Engineer: Which surface does this nanobody cover on its target, an FAD-binding FR-type domain-containing protein from Acidianus?

Target: MDAKILSIDKVGDKLIMKLDTKLNFKPGNTIDVIFDNDKRTFSIASSPFEDFLMFATKIRNSAFKQRLSTLKPGDKLSFEGPFEDEFVIKDSDEYVFITKGIGITPIRSMILYLLKDKPKSKIILFYEPDDDGTILFKEDLEKVAKFEKPSADELRPYQDALFYISGMPTNTKEYAKLALDAGGKTGKIIIEPFSGYP

Starting nanobody: QVQLQESGGGLVQPGGSLTLSCAASGYFLILSIVGWFRQAPGKENEGVAAIDGGDGSTTYADSVKGRFTISRDNAKDTVYLRMNSLKPEDTAIYYCASKFISYGRNGPFKYWGQGTQVTVSS

Backbone model:
Amino acid sequence: MDAKILSIDKVGDKLIMKLDTKLNFKPGNTIDVIFDNDKRTFSIASSPFEDFLMFATKIRNSAFKQRLSTLKPGDKLSFEGPFEDEFVIKDSDEYVFITKGIGITPIRSMILYLLKDKPKSKIILFYEPDDDGTILFKEDLEKVAKFEKPSADELRPYQDALFYISGMPTNTKEYAKLALDAGGKTGKIIIEPFSGYP
Amino acid sequence: QVQLQESGGGLVQPGGSLTLSCAASGYFLILSIVGWFRQAPGKENEGVAAIDGGDGSTTYADSVKGRFTISRDNAKDTVYLRMNSLKPEDTAIYYCASKFISYGRNGPFKYWGQGTQVTVSS
């Protein structure tokens, strides 16, 4: 599939790209962005209710990421998807999201969907800023977000919630330990460790 | 990165014993199901044993029941496969693999190790 780029925003070392297309997908789904025979997988950061398809990535020194950084609004981008894995919304009355940095991408999609589809559910986000201090999508998320790493004490009231944890493996392991220490249940802690691929 | 590393393979006589280890990094075994798989020369990959890191429940292939024991140490993020009464038919590359408990039992194993060779010959 091809789509026109609506916008490209840089926030620190992150690139946020909106595409002029509407895709049928579930929050947590991914796309593969394609240059010739090279491709990279990105979590969809837009909600299914938004009129654009969005993803974000860290800018790295790979040829692929350098090509992305040269694109401008109006250019065309080729992609495949949506692709589904097990990091998807399950039914619950209570959701706790824990992430850092670029790990926010699938979680933004999930939260914006849930706020519209399940307005009576309890939603809290713990979004630790990236190492450079950046916070992506702050205005979209601030009504349910604390922009900090949680403590086990803060998580303890939510021990029966569905926990959604994404980001680099070292961060997701640490956050999962906090959820377990707070009394979270092993079958209700849903983790998507990112590959960290350049 | 999430990584699984097997160790403990080697050469052993028929009737002998080996213990394989699967050490995990970037990953919590208490939240995971870990399996051992093997591939003999010219054969398909087959499941050998699995353990649920959360509740400790185990499963075994019929060919290894009573001879192999899978166990875990969640504090070390390590799973063990104790192999007793080894037979030449047990000769294979042994792989550990894992998936999250929250993904359910029907999901595929997502993370795989590089493998360790076990050779049973006189």

Analyst: It covers a helix face, a neighbouring strand and nearby loops. The binder's CDR1 lies against the target helix from Lys173 to Leu180, while CDR3 follows the target strand from Ile189 to Pro193 and reaches target Asp85, Glu86 and Lys90. All structures and effects here are computed predictions, and real binding may differ.

Engineer: What do binder substitutions F28L, S102N, Y103M and Y111K do?

Analyst: They are predicted to weaken binding greatly. Binder Leu28 covers less helix, and positions 102 and 103 lose their hydrogen bonds to the target strand's backbone. A new salt bridge from binder Lys111 to target Asp85 apparently cannot compensate.

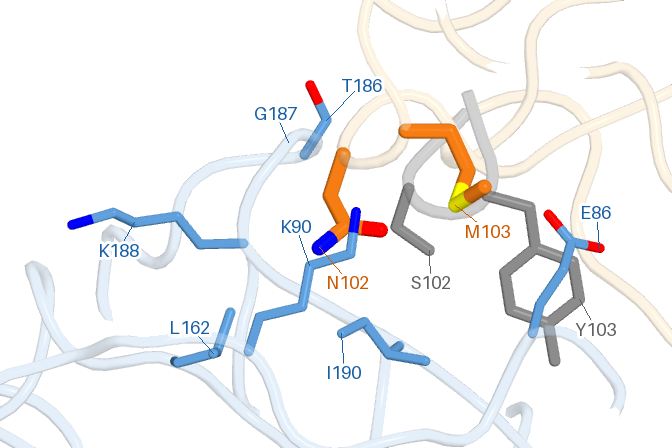
S102N and Y103M near target Glu86, Lys90 and Ile190, with old side chains gray, new ones orange and target residues blue. Here and below, any dashes link polar atoms that lie close in one sampled model; the text follows the consensus of the predictions, so the two can differ.

Engineer: And F28L, I30V and S102A?

Analyst: This mutant is predicted to strengthen binding and becomes the incumbent, the design that subsequent substitutions build on. Binder Leu28 gives up target Leu180, and binder Val30 stays peripheral. Binder Ala102 loses serine's hydrogen bond to target Ile189, but binder Tyr103 gains packing against target Ile190. Nonpolar fit may outweigh that bond, though no substitution is isolated.

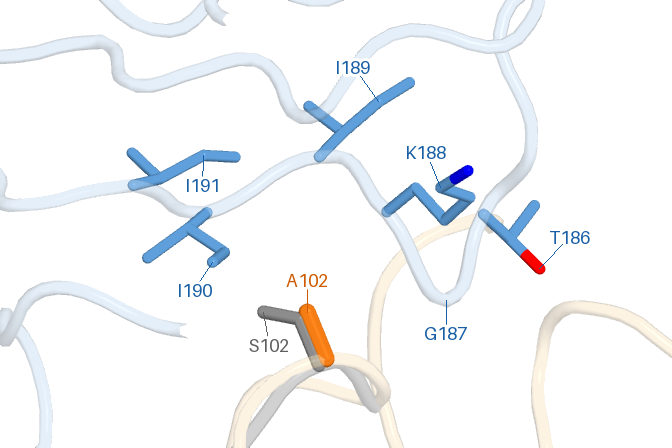
S102A beside target Gly187, Ile189 and Ile190.

Engineer: What about G26S, V30P, A102L and P108Y?

Analyst: Binding is predicted to weaken sharply, and the nanobody has no reliable placement. Leucine might crowd target Gly187 and Ile190 where alanine fits, and the proline changes could reshape both loops.

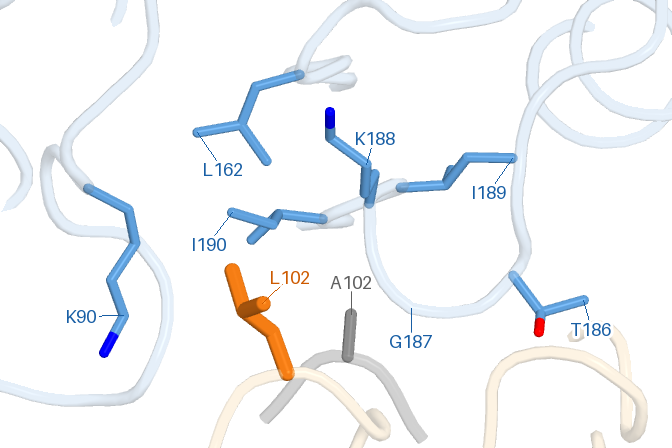
A102L beside target Lys90, Gly187 and Ile190.

Engineer: How do F100W, I101P, Y103R and K110R fare in CDR3?

Analyst: They are predicted to weaken binding severely. The nanobody shifts, binder Trp100 only grazes target Ile191, and the salt bridges to target Asp85 and Lys173 disappear. Binder Arg103 sits near target Lys90, where like charges probably repel.

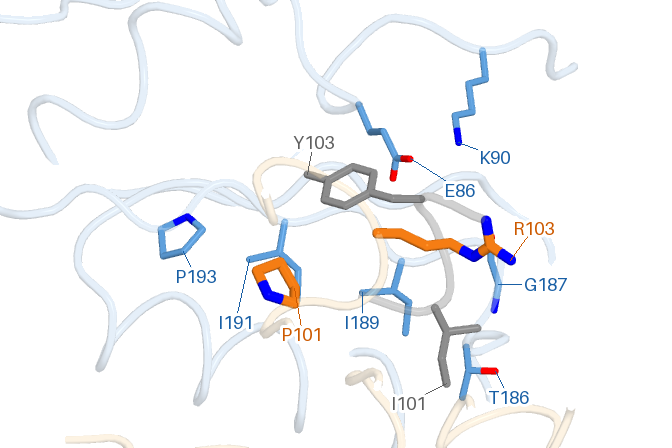
Y103R and I101P near target Lys90, Gly187 and Ile191.

Engineer: Suppose the reversions L28F and V30I accompany I101V and A102G?

Analyst: That is predicted to weaken binding. Binder Phe28 regains target Leu180, but binder Val101 loosens against target Thr186, and binder Gly102 stops packing against target Gly187 and Ile190. Trimming CDR3 this far seems to remove useful contact.

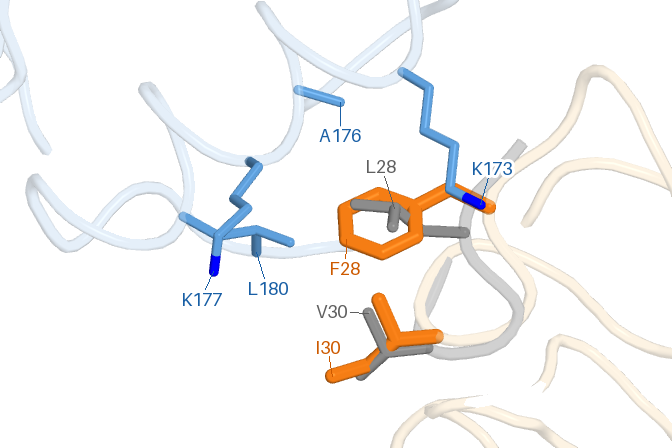
L28F and V30I near target Lys173, Lys177 and Leu180.

Engineer: What follows from Y27H, L28Q, F100P and Y111V?

Analyst: Predicted binding weakens greatly, with no dependable bound arrangement. One possible cause is removing the binder's hydrophobic Leu28 and Phe100, which cover the target's helix and strand in the incumbent.

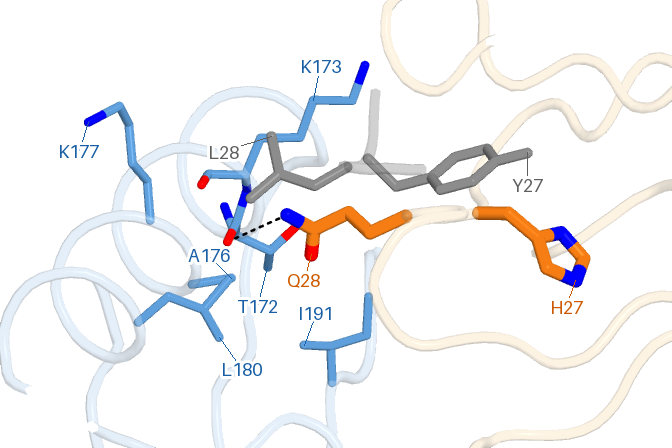
L28Q and Y27H near target Lys173, Ala176 and Lys177.

Engineer: And F100I, A102W and Y103W?

Analyst: These are predicted to weaken binding substantially. Both tryptophans touch the target, but binder position 103 loses its hydrogen bond to target Ile191, and position 102 its backbone bond to target Lys90. The added bulk may unseat CDR3.

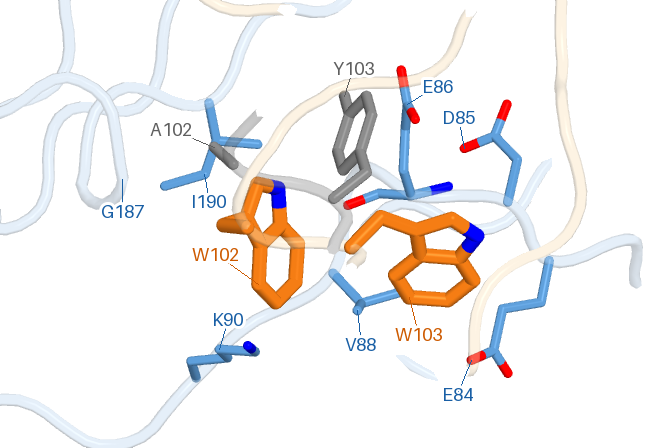
A102W and Y103W near target Asp85, Glu86 and Lys90.

Engineer: What happens with G26S, L28D and V30T in CDR1?

Analyst: A large weakening of binding is predicted. Binder Thr30 reaches target Leu180, but binder Asp28 loses leucine's packing against target Lys173, Ala176 and Lys177 and forms no salt bridge. These lysines seem to offer their hydrocarbon stems more readily than their charges.

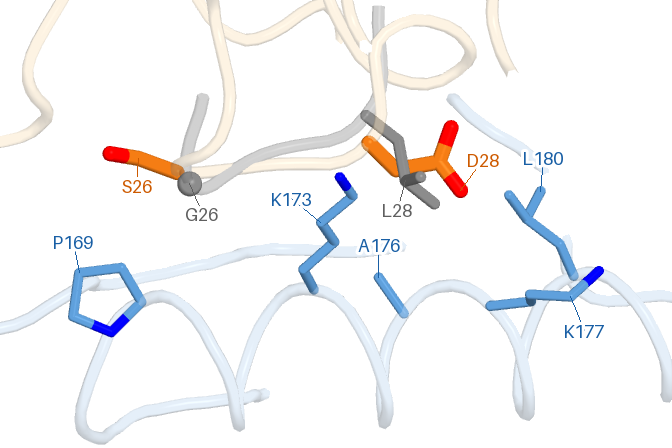
L28D and G26S near target Pro169, Lys173 and Lys177.

Engineer: How about F100K, Y103R and Y111S?

Analyst: They are predicted to weaken binding drastically. The complex is too uncertain to read contacts from, but replacing aromatics with charges plausibly suits target Ile190, Ile191 and Pro193 poorly.

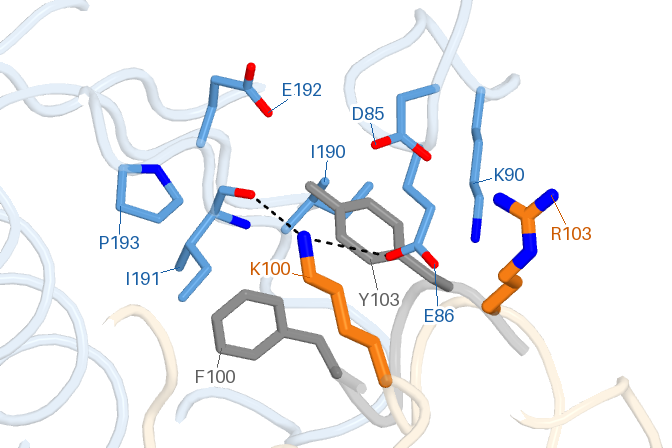
Y103R and F100K near target Lys90, Ile190 and Ile191.

Engineer: And G26N, V30W and Y111I?

Analyst: Binding is predicted to weaken greatly. Binder Trp30 settles against target Lys177 and Leu180, but binder Leu28 loses that lysine, and binder Val2 and Phe100 leave target Pro193. New packing appears to come at the expense of old.

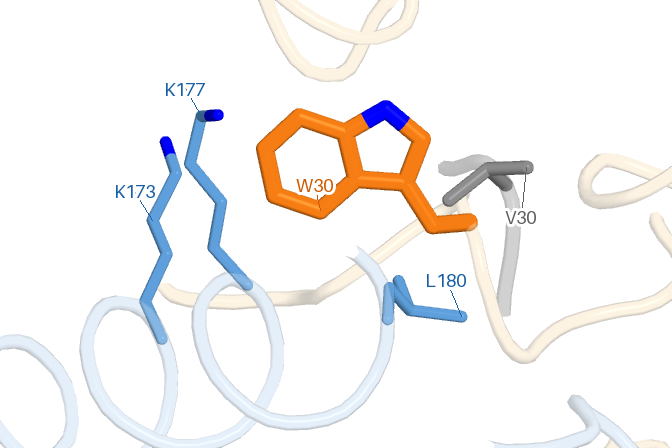
V30W near target Lys173, Lys177 and Leu180.

Engineer: What do L31V, A102N and Y103W change?

Analyst: The mutant is predicted to weaken binding sharply. The shorter binder Val31 misses target Ile189, binder Asn102 leaves target Gly187, and binder Trp103 loses both target Ile190 and the hydrogen bond to target Ile191. Together these suggest a poorer fit along the strand.

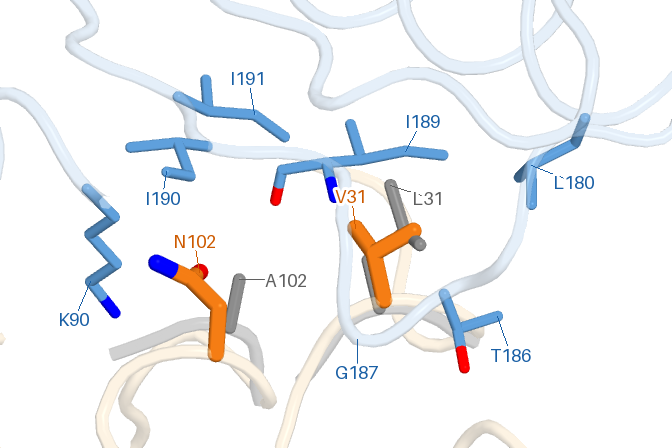
A102N and L31V near target Leu180, Gly187 and Ile189.

Engineer: What of L28H, L31A and Y103D?

Analyst: Far weaker binding is predicted, without a trustworthy placement. Each substitution reduces hydrophobic surface, and binder Asp103 might also repel target Glu86.

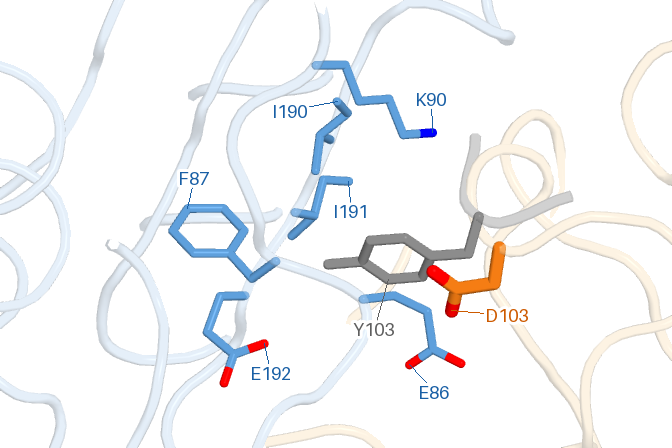
Y103D, overlaid on the incumbent's pose, near target Glu86, Ile190 and Glu192.

Engineer: And D52N, R105P and K110R?

Analyst: They are predicted to strengthen binding, making this mutant the incumbent. Binder Arg110 keeps the salt bridge to target Asp85, and binder Tyr103 gains a hydrogen bond to target Glu192. The binder's Asn52 in CDR2 and Pro105 in CDR3 make no lasting contact. Proline may stiffen its loop, but the contacts explain little.

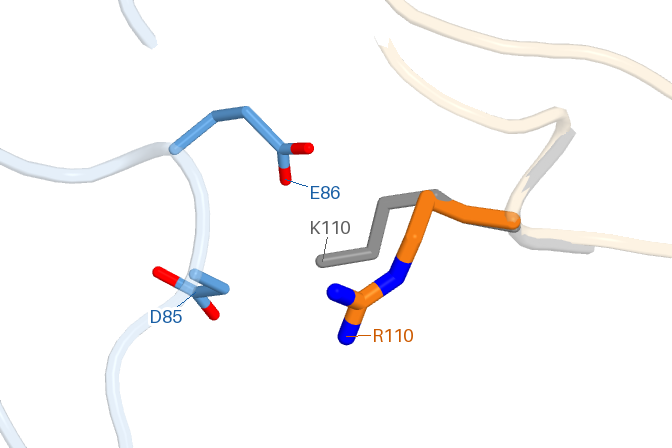
K110R beside target Asp85 and Glu86.

Engineer: How do F100Q, Y103L and N106S compare?

Analyst: Predicted binding is essentially unchanged, so the incumbent stays. Binder Leu103 keeps tyrosine's packing against target Glu86 and Ile190 but loses its hydrogen bonds. Binder Gln100 leaves target Pro193 and bonds to the backbone of target Ile191, perhaps evening the trade. Binder Ser106 stays off the interface.

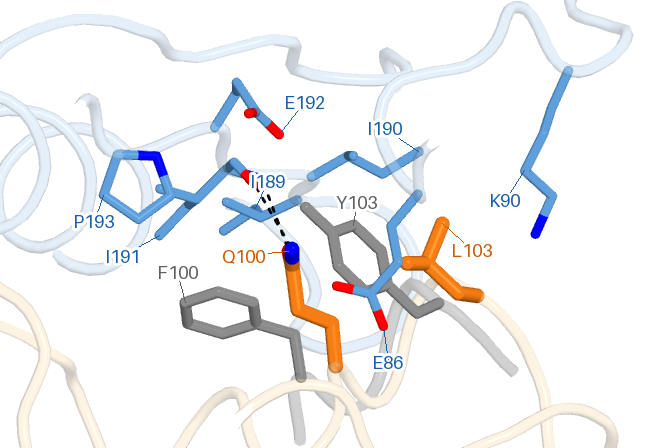
Y103L and F100Q near target Glu86, Ile190 and Ile191.

Engineer: What about L31Y, F100L and R110S?

Analyst: These are predicted to weaken binding severely, leaving no credible docking. Serine cannot keep the salt bridge to target Asp85, and tyrosine may be too large for the space between target Leu180, Thr186 and Ile189.

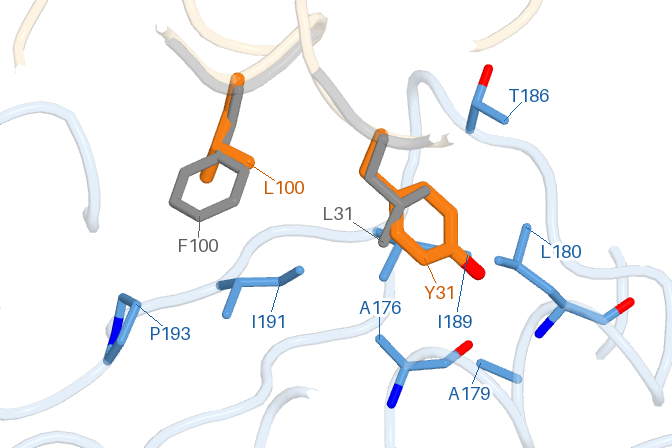
L31Y and F100L, overlaid on the incumbent's pose, near target Leu180, Ile189 and Ile191.

Engineer: And Y27F, L28Y, G54I and Y111T?

Analyst: Binding is predicted to weaken substantially. Binder Tyr28 misses target Ala176. Binder Ile54 in CDR2 meets target Thr186 while binder Ile101 loses it, suggesting competition for one spot. The salt bridge to target Asp85 also goes.

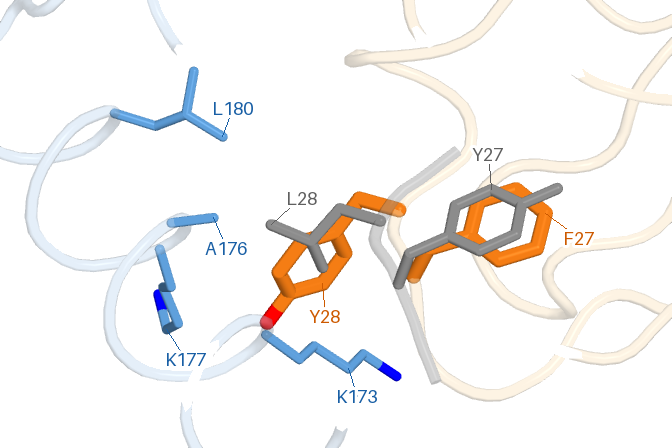
L28Y and Y27F near target Lys173, Ala176 and Lys177.

Engineer: What comes of F100W, A102L and Y111Q?

Analyst: The prediction is greatly weakened binding. Binder Leu102 reaches target Leu162 but loses its backbone bond to target Lys90. Binder Trp100 leaves target Pro193, and binder Tyr103 no longer bonds to target Ile191. Again, bulk may displace CDR3.

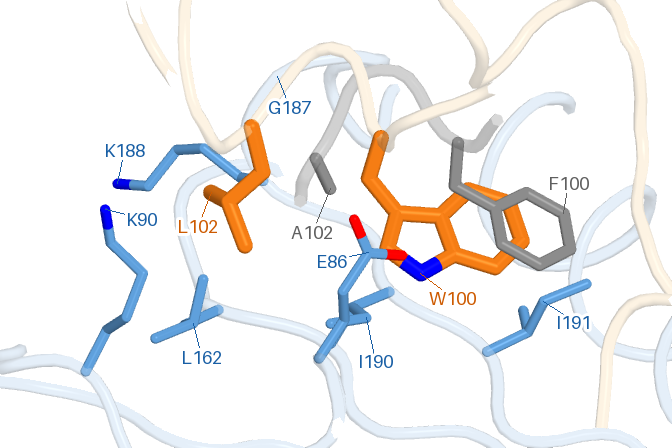
A102L and F100W near target Lys90, Leu162 and Ile191.

Engineer: And S32F and G53A with F100Q and Y103L?

Analyst: This mutant is predicted to strengthen binding and becomes the incumbent. Binder Gln100 and Leu103 repeat their earlier contacts, and binder Phe32 in CDR1 now rests against target Ile191, where serine makes no steady contact. Since F100Q and Y103L are neutral alongside N106S, this added hydrophobic cover is the likeliest cause, though binder Ala53 could help indirectly.

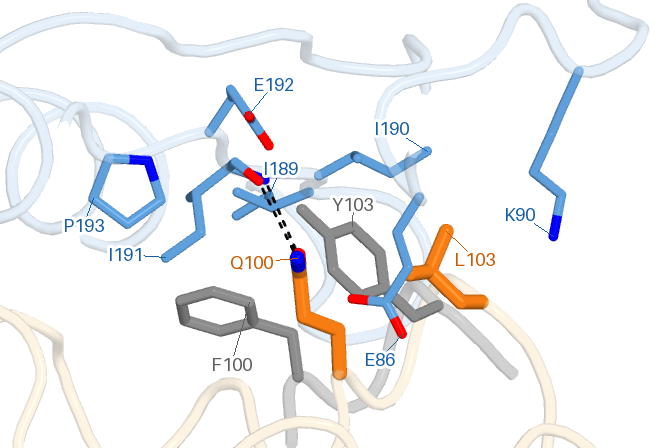
Y103L and F100Q beside target Glu86, Ile190 and Ile191.

Engineer: Which design comes out best overall?

Analyst: That incumbent, which is predicted to bind far more strongly than the start. It carries F28L, I30V, S32F, D52N, G53A, F100Q, S102A, Y103L, R105P and K110R.

Its sequence is: QVQLQESGGGLVQPGGSLTLSCAASGYLLVLFIVGWFRQAPGKENEGVAAINAGDGSTTYADSVKGRFTISRDNAKDTVYLRMNSLKPEDTAIYYCASKQIALGPNGPFRYWGQGTQVTVSS

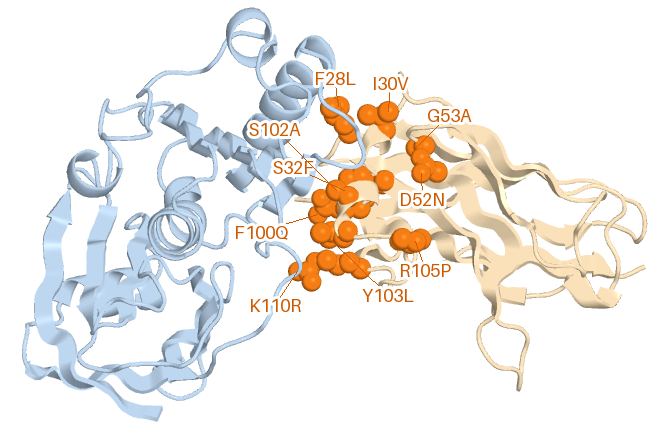
The whole final complex, with the target pale blue, the binder pale orange and side chains that differ from the start as orange spheres.

Engineer: So what does this target want from a binder?

Analyst: The predictions favor hydrophobic cover from CDR1: binder Leu28 on the target helix, binder Leu31 between helix and strand, and binder Phe32 on target Ile191. In CDR3 they favor a small alanine at 102, leucine or tyrosine at 103 against target Ile190, and a positive side chain at 110 facing target Asp85. They also favor a hydrogen bond to the backbone of target Ile191, which either binder Tyr103 or Gln100 can supply.

They disfavor polar or charged residues at binder position 28, resizing 31, glycine or bulk at 102, and tryptophan or charge at 100 and 103. Because the substitutions come in groups, each of these preferences remains an inference.